The target is a 2'-5' RNA ligase family protein from an unclassified Stappia.

Target sequence: MPLAVTLRIDDPDAASVTAIWETLLGQGLEATRRNFAYAPHLTLAILPDAPEEEEAIAATLAGFAARCTPVDVTLTGPGLFPGPPAVVYLAPVPRRDLLDLHRNLDTALAARHPGLARAGHYRPDAFVPHVTLCEAAEDPAVAVSALPAGDAWPLRLRASRLELVRFHPAQVIASFAMG

Starting minibinder sequence: MSEEVLEDAEQYLRNLVKRTGGKENIELVNEIATPNIEALAEIYDVDYEELPDALYERIKDEIQ

This is the structural model for those sequences.
Amino acid sequence: MPLAVTLRIDDPDAASVTAIWETLLGQGLEATRRNFAYAPHLTLAILPDAPEEEEAIAATLAGFAARCTPVDVTLTGPGLFPGPPAVVYLAPVPRRDLLDLHRNLDTALAARHPGLARAGHYRPDAFVPHVTLCEAAEDPAVAVSALPAGDAWPLRLRASRLELVRFHPAQVIASFAMG
Amino acid sequence: MSEEVLEDAEQYLRNLVKRTGGKENIELVNEIATPNIEALAEIYDVDYEELPDALYERIKDEIQ
């Protein structure tokens, strides 16, 4: 089962995202249900299952997080990866601090774990930051139509934790405060 | 806008185009990108009325 390095959205800010998840679930987007096994987050990297390197990966992340500062995640509205399968997401402003966080993490993982393949969509030349709403949206238009009205945007969120998470189902392996 | 911020916005837009189905879906790409580029312009206090067109012009030959 793959490992994710996630930027976890802080409470109480995370409630803005979980409220949207509840609305989507109420509209019949059942794939959204699995999100509740974890928390609102922005995935920074995907790694293969590597049981023998898991402790070393966690140590790398601990050191990395200690050198970071918390970041702002400002969500401006919906996005779509068309698929199939389609992924409906909330799009964060690609601020330099967020993009640097991702780029620096990729560099640290490459340096400390060179034999460990990182998923291509999370490499710097492909990365699109996103907060997932529904991963297998059979009807993305329904998801988009259920979102808050335009004057509710942007949602200004904060993230101060980096986590190592195994999916699916979600299992937090390690959690580190940034800073 | 500093060149570093412009380079980051350019890379983001290239990645978004690739991940959103290429130039065939440029209208969808623009719908997603425009609020984000406008927010960047506001954060960095630059004229956002011209920024999306300038970014598009920088990358148009590189997108499929």
């Amino acid at each position: 089962m793959p490992l994710a390095v996630t930027l976890r959205i802080d409470d109480p800010d995370a409630a803005s995202v979980t409220a949207i998840w509840e609305t989507l679930l109420g509209q019949g987007l059942e794939a959204t249900r699995r999100n509740f096994a974890y928390a609102p987050h922005l995935t920074l990297a995907i790694l293969p299952d590597a049981p023998e390197e898991e402790e070393a990966i966690a140590a790398t992340l601990a050191g990395f997080a200690a050198r970071c500062t918390p970041v702002d995640v400002t969500l401006t509205g919906p996005g779509l990866f068309p698929g199939p399968p389609a992924v409906v997401y909330l799009a964060p402003v690609p601020r330099r601090d967020l993009l640097d966080l991702h780029r620096n993490l990729d560099t640290a993982l490459a340096a400390r774990h060179p034999g460990l393949a990182r998923a291509g969509h999370y490499r710097p030349d492909a990365f699109v930051p996103h907060v997932t709403l529904c991963e297998a949206a059979e009807d993305p238009a329904v998801a988009v139509s259920a979102l808050p009205a335009g004057d509710a945007w942007p949602l200004r969120l904060r993230a101060s934790r980096l986590e190592l998470v195994r999916f699916h189902p979600a299992q937090v392996i390690a959690s580190f405060a940034m800073g | 806008m500093s060149e570093e911020v412009l380079e980051d916005a350019e890379q983001y837009l290239r990645n978004l185009v690739k991940r959103t189905g290429g130039k065939e879906n440029i209208e969808l790409v623009n719908e997603i990108a425009t609020p984000n580029i406008e927010a960047l312009a506001e954060i960095y206090d630059v004229d956002y009325e011209e920024l999306p067109d300038a970014l598009y012009e920088r990358i148009k030959d590189e997108i499929q």

All structures and effects described here are predictions of a structural model, plausible but never checked by experiment.

The first candidate makes the swaps Leu28→Ser, Asn36→Gln and Tyr44→Gly in helix 2 of the starting binder, which serves as the template. It ranks lower and is set aside. Ser28 gives up the leucine's packing against target Leu80, and Gly44 loses a faint contact with target Arg96. Gln36 still hydrogen-bonds to target Thr76, while its backbone partner shifts from Val93 to Ala91. Removing the bulky side chains is the likelier cost.

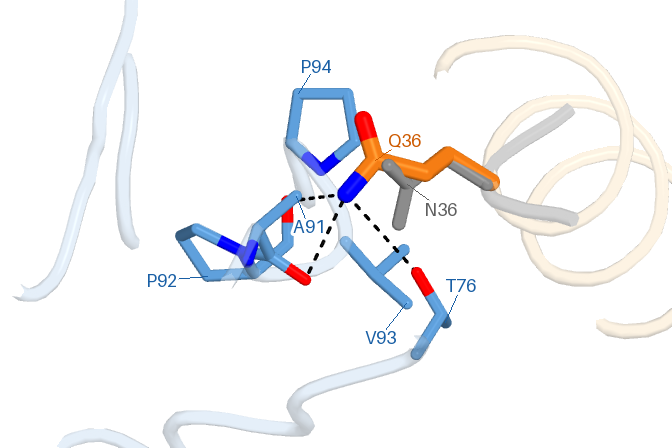
Asn36→Gln, with the old side chain in gray, the new one in orange, and target Thr76 and Ala91 to Pro94 in blue. Each close-up shows one of several predicted models, with close polar atoms joined by dashes; the text follows the consensus of the predictions, so the two can differ.

Arg19→Asp, Ile32→Ala and Ile43→Gln are predicted to impair binding severely. In the template, Arg19 of helix 1 lies against target Phe81, His121 and Val128, while Ile32 covers target Gly79 and Ile43 meets target Arg95. The candidate cannot be placed reliably, but aspartate and alanine are probably too short to preserve that packing.

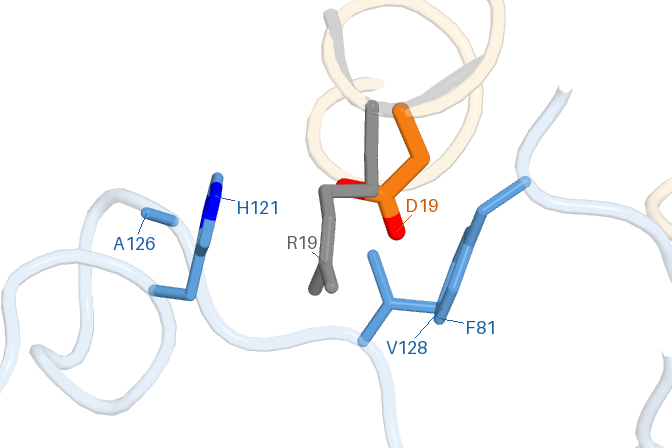
Arg19→Asp, overlaid on the template's pose, beside target Phe81, His121 and Val128.

With Asn25→Val, Ile32→Phe and Leu40→Phe, predicted affinity decreases sharply, and no convincing complex emerges. The template's loop residue Asn25 only grazes target Pro82, whereas Ile32 rests on target Gly79 and Leu40 on target Val93 and Pro94. Rigid aromatic rings may not fit where helix 2 lies so close to the target.

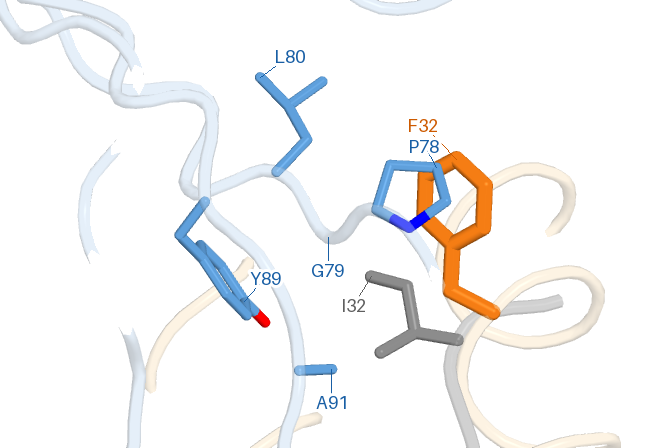
Ile32→Phe near target Gly79, Leu80 and Tyr89.

A candidate carrying Asn15→Ile and Pro35→His greatly underperforms in silico. The template's Asn15, in helix 1, hydrogen-bonds to the target backbone at Pro124 and Phe127. An isoleucine side chain cannot do this, and it finds no lasting contact. His35 does reach target Pro78, but binder Asp8 loses target Leu99 and Arg103. The missing backbone bonds probably account for much of the drop.

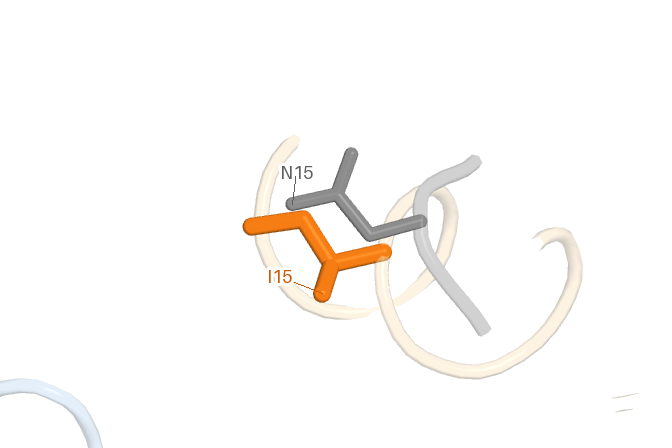
Asn15→Ile, with the template superimposed on the candidate's pose.

Glu4→Gln and Leu16→Phe, both in helix 1, lower the predicted affinity. Gln4 stays against target Arg96 but loses a backbone hydrogen bond, along with the negative charge that complements arginine. Phe16, despite its size, only brushes target Tyr89 and Val128, as the leucine does.

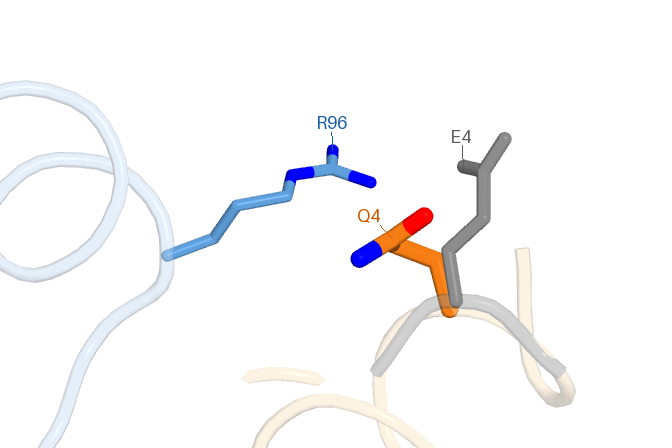
Glu4→Gln next to target Arg96.

The combination of Leu16→Met, Leu40→Val and Ile43→Thr ranks far lower. Met16 gains packing against target Val128, but the smaller side chains loosen helix 2. Val40 keeps target Pro94 and loses Val93, Thr43 hardly reaches target Arg95, and binder Asn36 loses its bond to the Val93 backbone. These losses appear to outweigh the gains in helix 1.

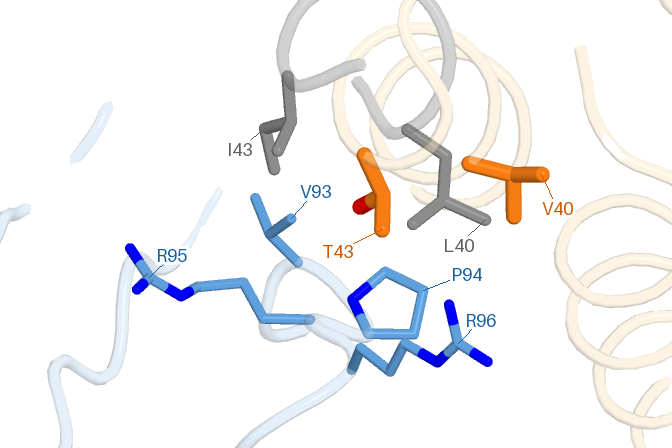
Leu40→Val and Ile43→Thr near target Val93 to Arg96, with the template superimposed on the candidate's pose.

Asn36→Gln paired with Ala39→Val is predicted to improve binding, and this candidate becomes the template. Gln36 exchanges the asparagine's hydrogen bonds to target Thr76 and Val93 for a bond to the backbone of Pro92, staying against Pro94. Val39 spans target Thr76 and Val93, where alanine meets only Val93. The extra nonpolar bulk plausibly fills a gap, though neither swap is tested alone.

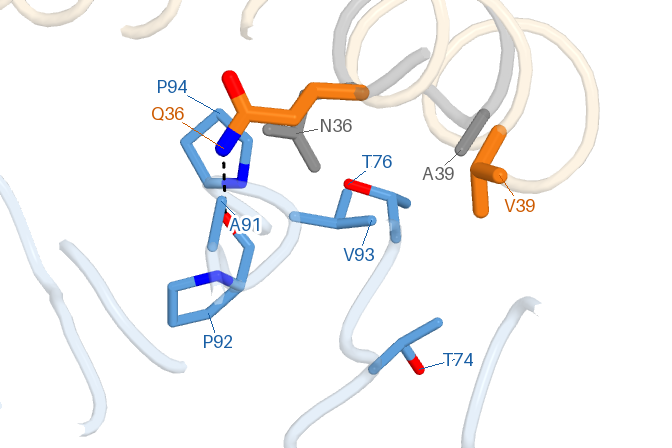
Asn36→Gln and Ala39→Val against target Thr76, Pro92, Val93 and Pro94.

On the new template, Leu16→Gly and Gln36→Ile bring a large decrease in predicted affinity. Ile36 touches target Thr76, Ala91 and Pro94 but has no amide to bond with the Pro92 backbone. Gly16 removes a side chain near target Val128 and may destabilize helix 1. Binder Arg19 also loses Val128, and binder Leu40 loses Pro94.

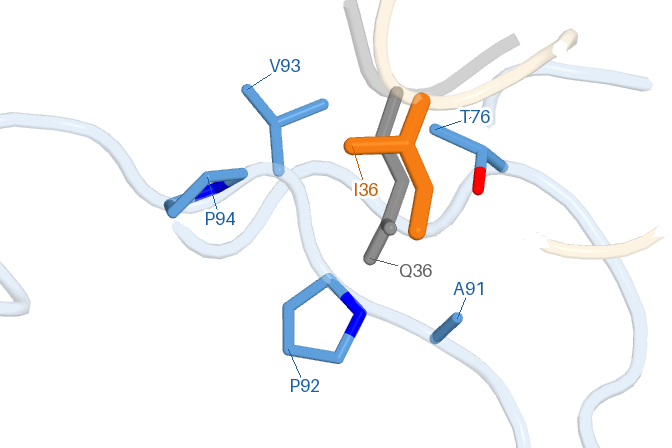
Gln36→Ile among target Thr76, Ala91, Pro92 and Pro94.

Glu4→Tyr, Thr20→Ser and Pro35→Gly together underperform the template in silico. The salt bridge from Glu4 to target Arg96 gives way to a glancing tyrosine contact, and binder Asp8 loses its bridge to target Arg103. Gly35 lacks the proline ring that rests on target Thr76. Position 20 remains marginal to the interface.

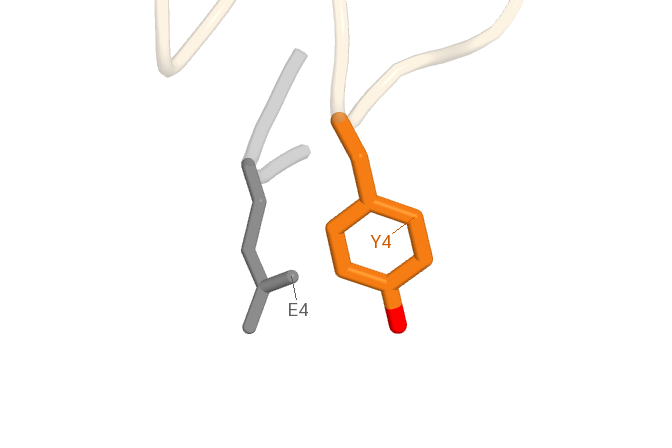
Glu4→Tyr, with the template superimposed on the candidate's pose.

Val5→Thr, Thr20→Ser and Ile43→Asp leave predicted affinity essentially unchanged, so the template stays. Asp43 replaces packing against target Arg95 with a salt bridge, and binder Leu40 now leans on that arginine too. Positions 5 and 20 scarcely engage the target before or after. Arginine offers both a nonpolar stem and a charged tip, which may make this an even trade.

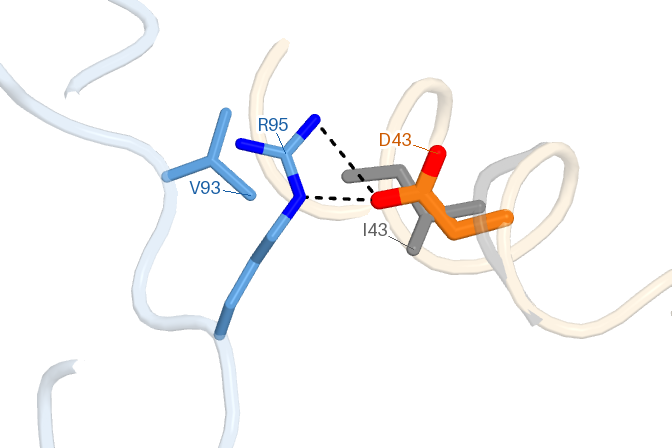
Ile43→Asp beside target Val93 and Arg95.

With Glu4→Tyr, Asp8→Gln and Asn30→Asp, predicted affinity increases, and all three swaps enter the template. The old acidic pair forms salt bridges to target Arg96 and, through Asp8, Arg103, but Asp8 also sits near the like-charged target Asp100. Now Tyr4 and Gln8 both hydrogen-bond to Asp100 and lie against Arg96, with Gln8 retaining target Leu99. Asp30 has no stable target partner. Replacing repulsion with hydrogen bonds probably helps, and since Tyr4 made little contact in an earlier candidate, its value may depend on its neighbors.

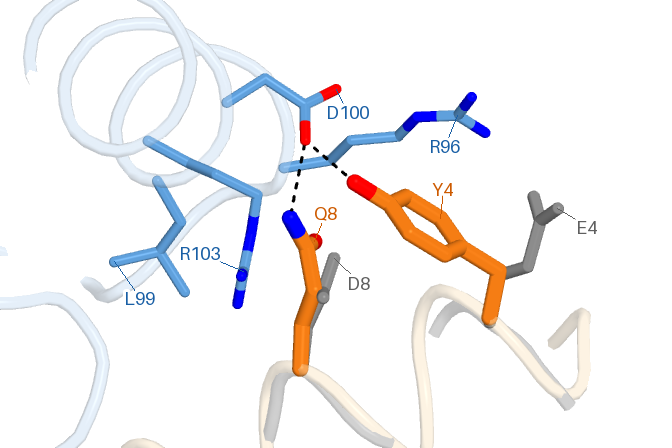
Asp8→Gln and Glu4→Tyr facing target Arg96, Leu99, Asp100 and Arg103.

Leu16→Phe with Val39→Met ranks far below this template. Phe16 settles against target Val128, and Met39 extends beyond target Val93 to Thr76 and Pro154. Meanwhile, binder Arg19 loses Val128 and binder Pro35 loses Thr76. The larger side chains seem to gain their contacts by displacing existing ones.

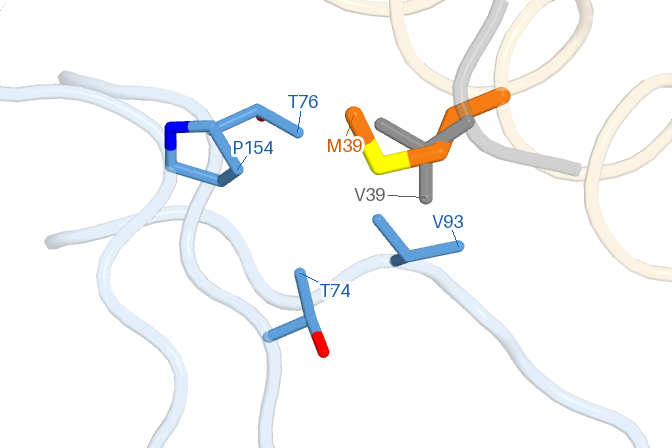
Val39→Met near target Thr76, Val93 and Pro154.

Gln11→Pro, Asn15→Tyr and Gln36→Glu are predicted to impair binding greatly, leaving no dependable pose. Gln11 only skims target Pro124 and Asp125, but proline there could disrupt helix 1. The other swaps remove the amides that bond to the target backbone: tyrosine has a very different reach, and charged glutamate cannot donate a hydrogen bond to a carbonyl.

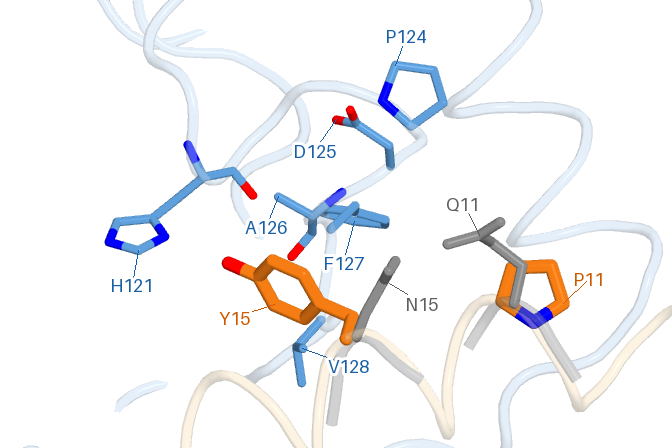
Asn15→Tyr and Gln11→Pro, overlaid on the template's pose, near target His121 and Pro124 to Val128.

The candidate with Gln8→Tyr and Arg19→Glu underperforms by a wide margin in silico. Its position on the target is uncertain. Tyr8 may be too bulky for the glutamine's place by target Leu99 and Asp100. Glu19, like the earlier aspartate, puts a shorter, acidic side chain where arginine lies along the rings of target Phe81 and His121.

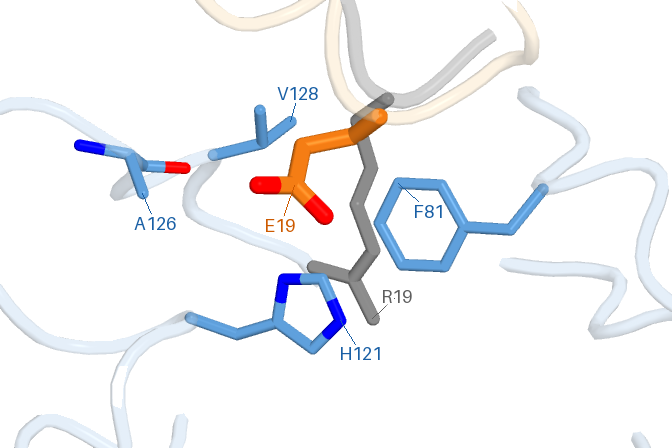
Arg19→Glu, overlaid on the template's pose, beside target Phe81, His121 and Val128.

Predicted affinity falls steeply with Lys23→Pro and Val39→Ala. The contacts do not explain why: Ala39 still touches target Val93, and loop position 23 has no consistent contact either way. Thinner packing or a loop strained by proline could be responsible.

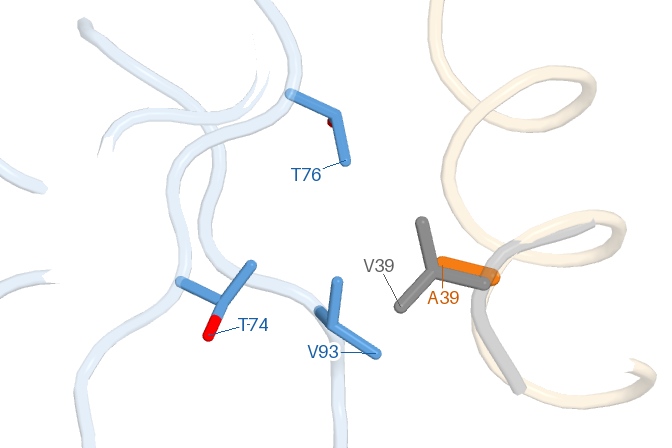
Val39→Ala near target Thr74, Thr76 and Val93.

Pro35→Gly and Tyr44→Gly rank much lower, and the model finds no trustworthy arrangement. In the current template, Pro35 rests on target Thr76 and Tyr44 hydrogen-bonds to the backbone of target Arg96. Glycines remove both side chains and probably make helix 2 more flexible.

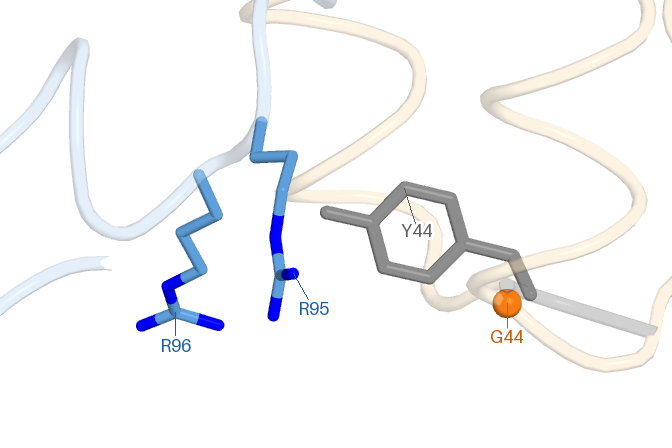
Tyr44→Gly, overlaid on the template's pose, by target Arg95 and Arg96.

Val5→Asp plus Pro35→Met is predicted to impair binding substantially. Met35 retains only a trace of the proline's contact with target Thr76. Asp5 loses the valine's light touch on target Arg96 without forming a salt bridge, and binder Tyr4 stops packing against target Asp100. These modest changes only partly explain so large a drop.

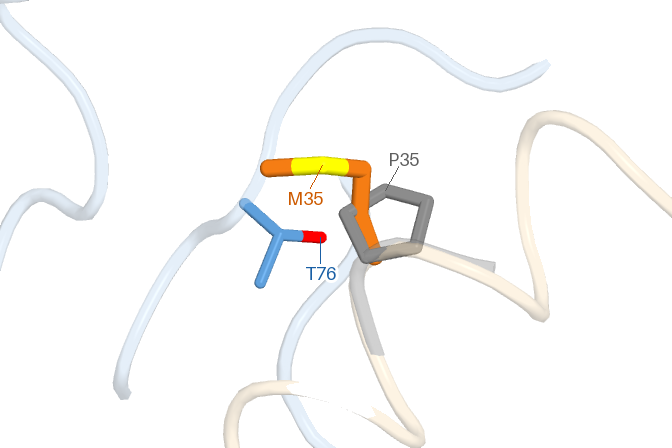
Pro35→Met beside target Thr76.

With Arg19→Asn and Gln36→Arg, the candidate ranks far lower and has no well-defined binding mode. Asn19 is neutral, which suggests that lost reach may matter here as well as charge. Arg36 could also crowd the spot where glutamine meets the backbone of target Pro92.

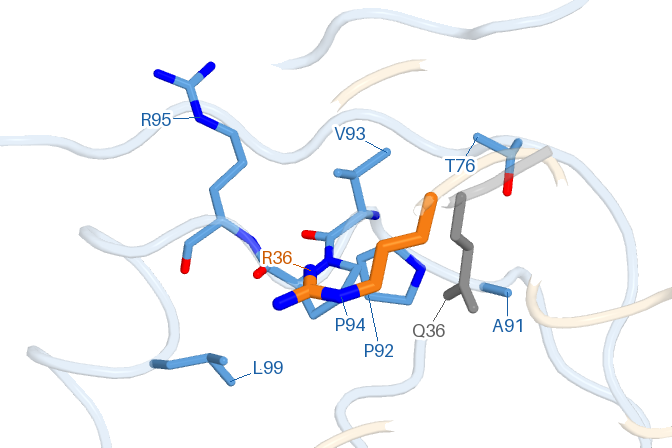
Gln36→Arg, overlaid on the template's pose, among target Thr76, Pro92, Pro94 and Leu99.

The best design overall carries Glu4→Tyr, Asp8→Gln, Asn30→Asp, Asn36→Gln and Ala39→Val. It ranks far higher than the starting binder, and its interface is predicted with confidence.

Final sequence: MSEYVLEQAEQYLRNLVKRTGGKENIELVDEIATPQIEVLAEIYDVDYEELPDALYERIKDEIQ

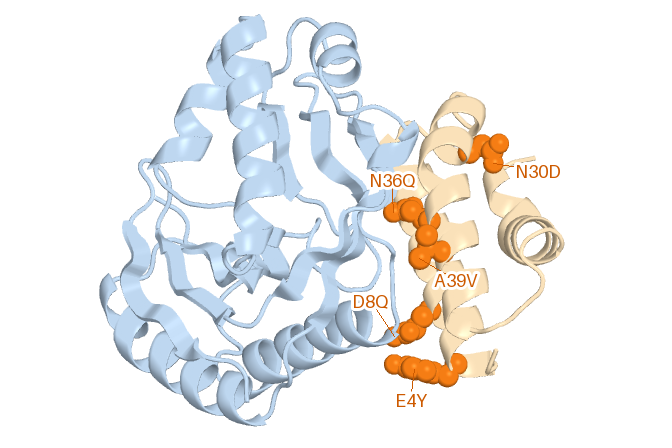
The whole final complex, with the target in pale blue, the binder in pale orange and the side chains that differ from the start as orange spheres.

The predictions favor a binder that combines snug nonpolar packing with amides that reach the target backbone, although each preference is inferred from swaps made in groups. In helix 1, they favor neutral hydrogen-bond donors, Tyr4 and Gln8, facing target Arg96 and Asp100. Asn15 bonds to the backbone of target Pro124 and Phe127, and the long Arg19 covers target Phe81, His121 and Val128. Binder Tyr12, never varied, lies against target Pro94, Val128 and Pro129.

In helix 2, the favored pattern is an amide at position 36, with moderately sized nonpolar residues (Leu28, Ile32, Pro35, Val39 and Leu40) over target Leu80, Gly79, Thr76, Val93 and Pro94. Binder Tyr44 adds a bond to the target backbone, and position 43 appears to accept isoleucine or aspartate beside target Arg95. The predictions disfavor shortening Arg19, giving up the amides at 15 and 36, putting glycine in the helices, and adding large side chains at 16, 32, 39 or 40, even when they make new contacts.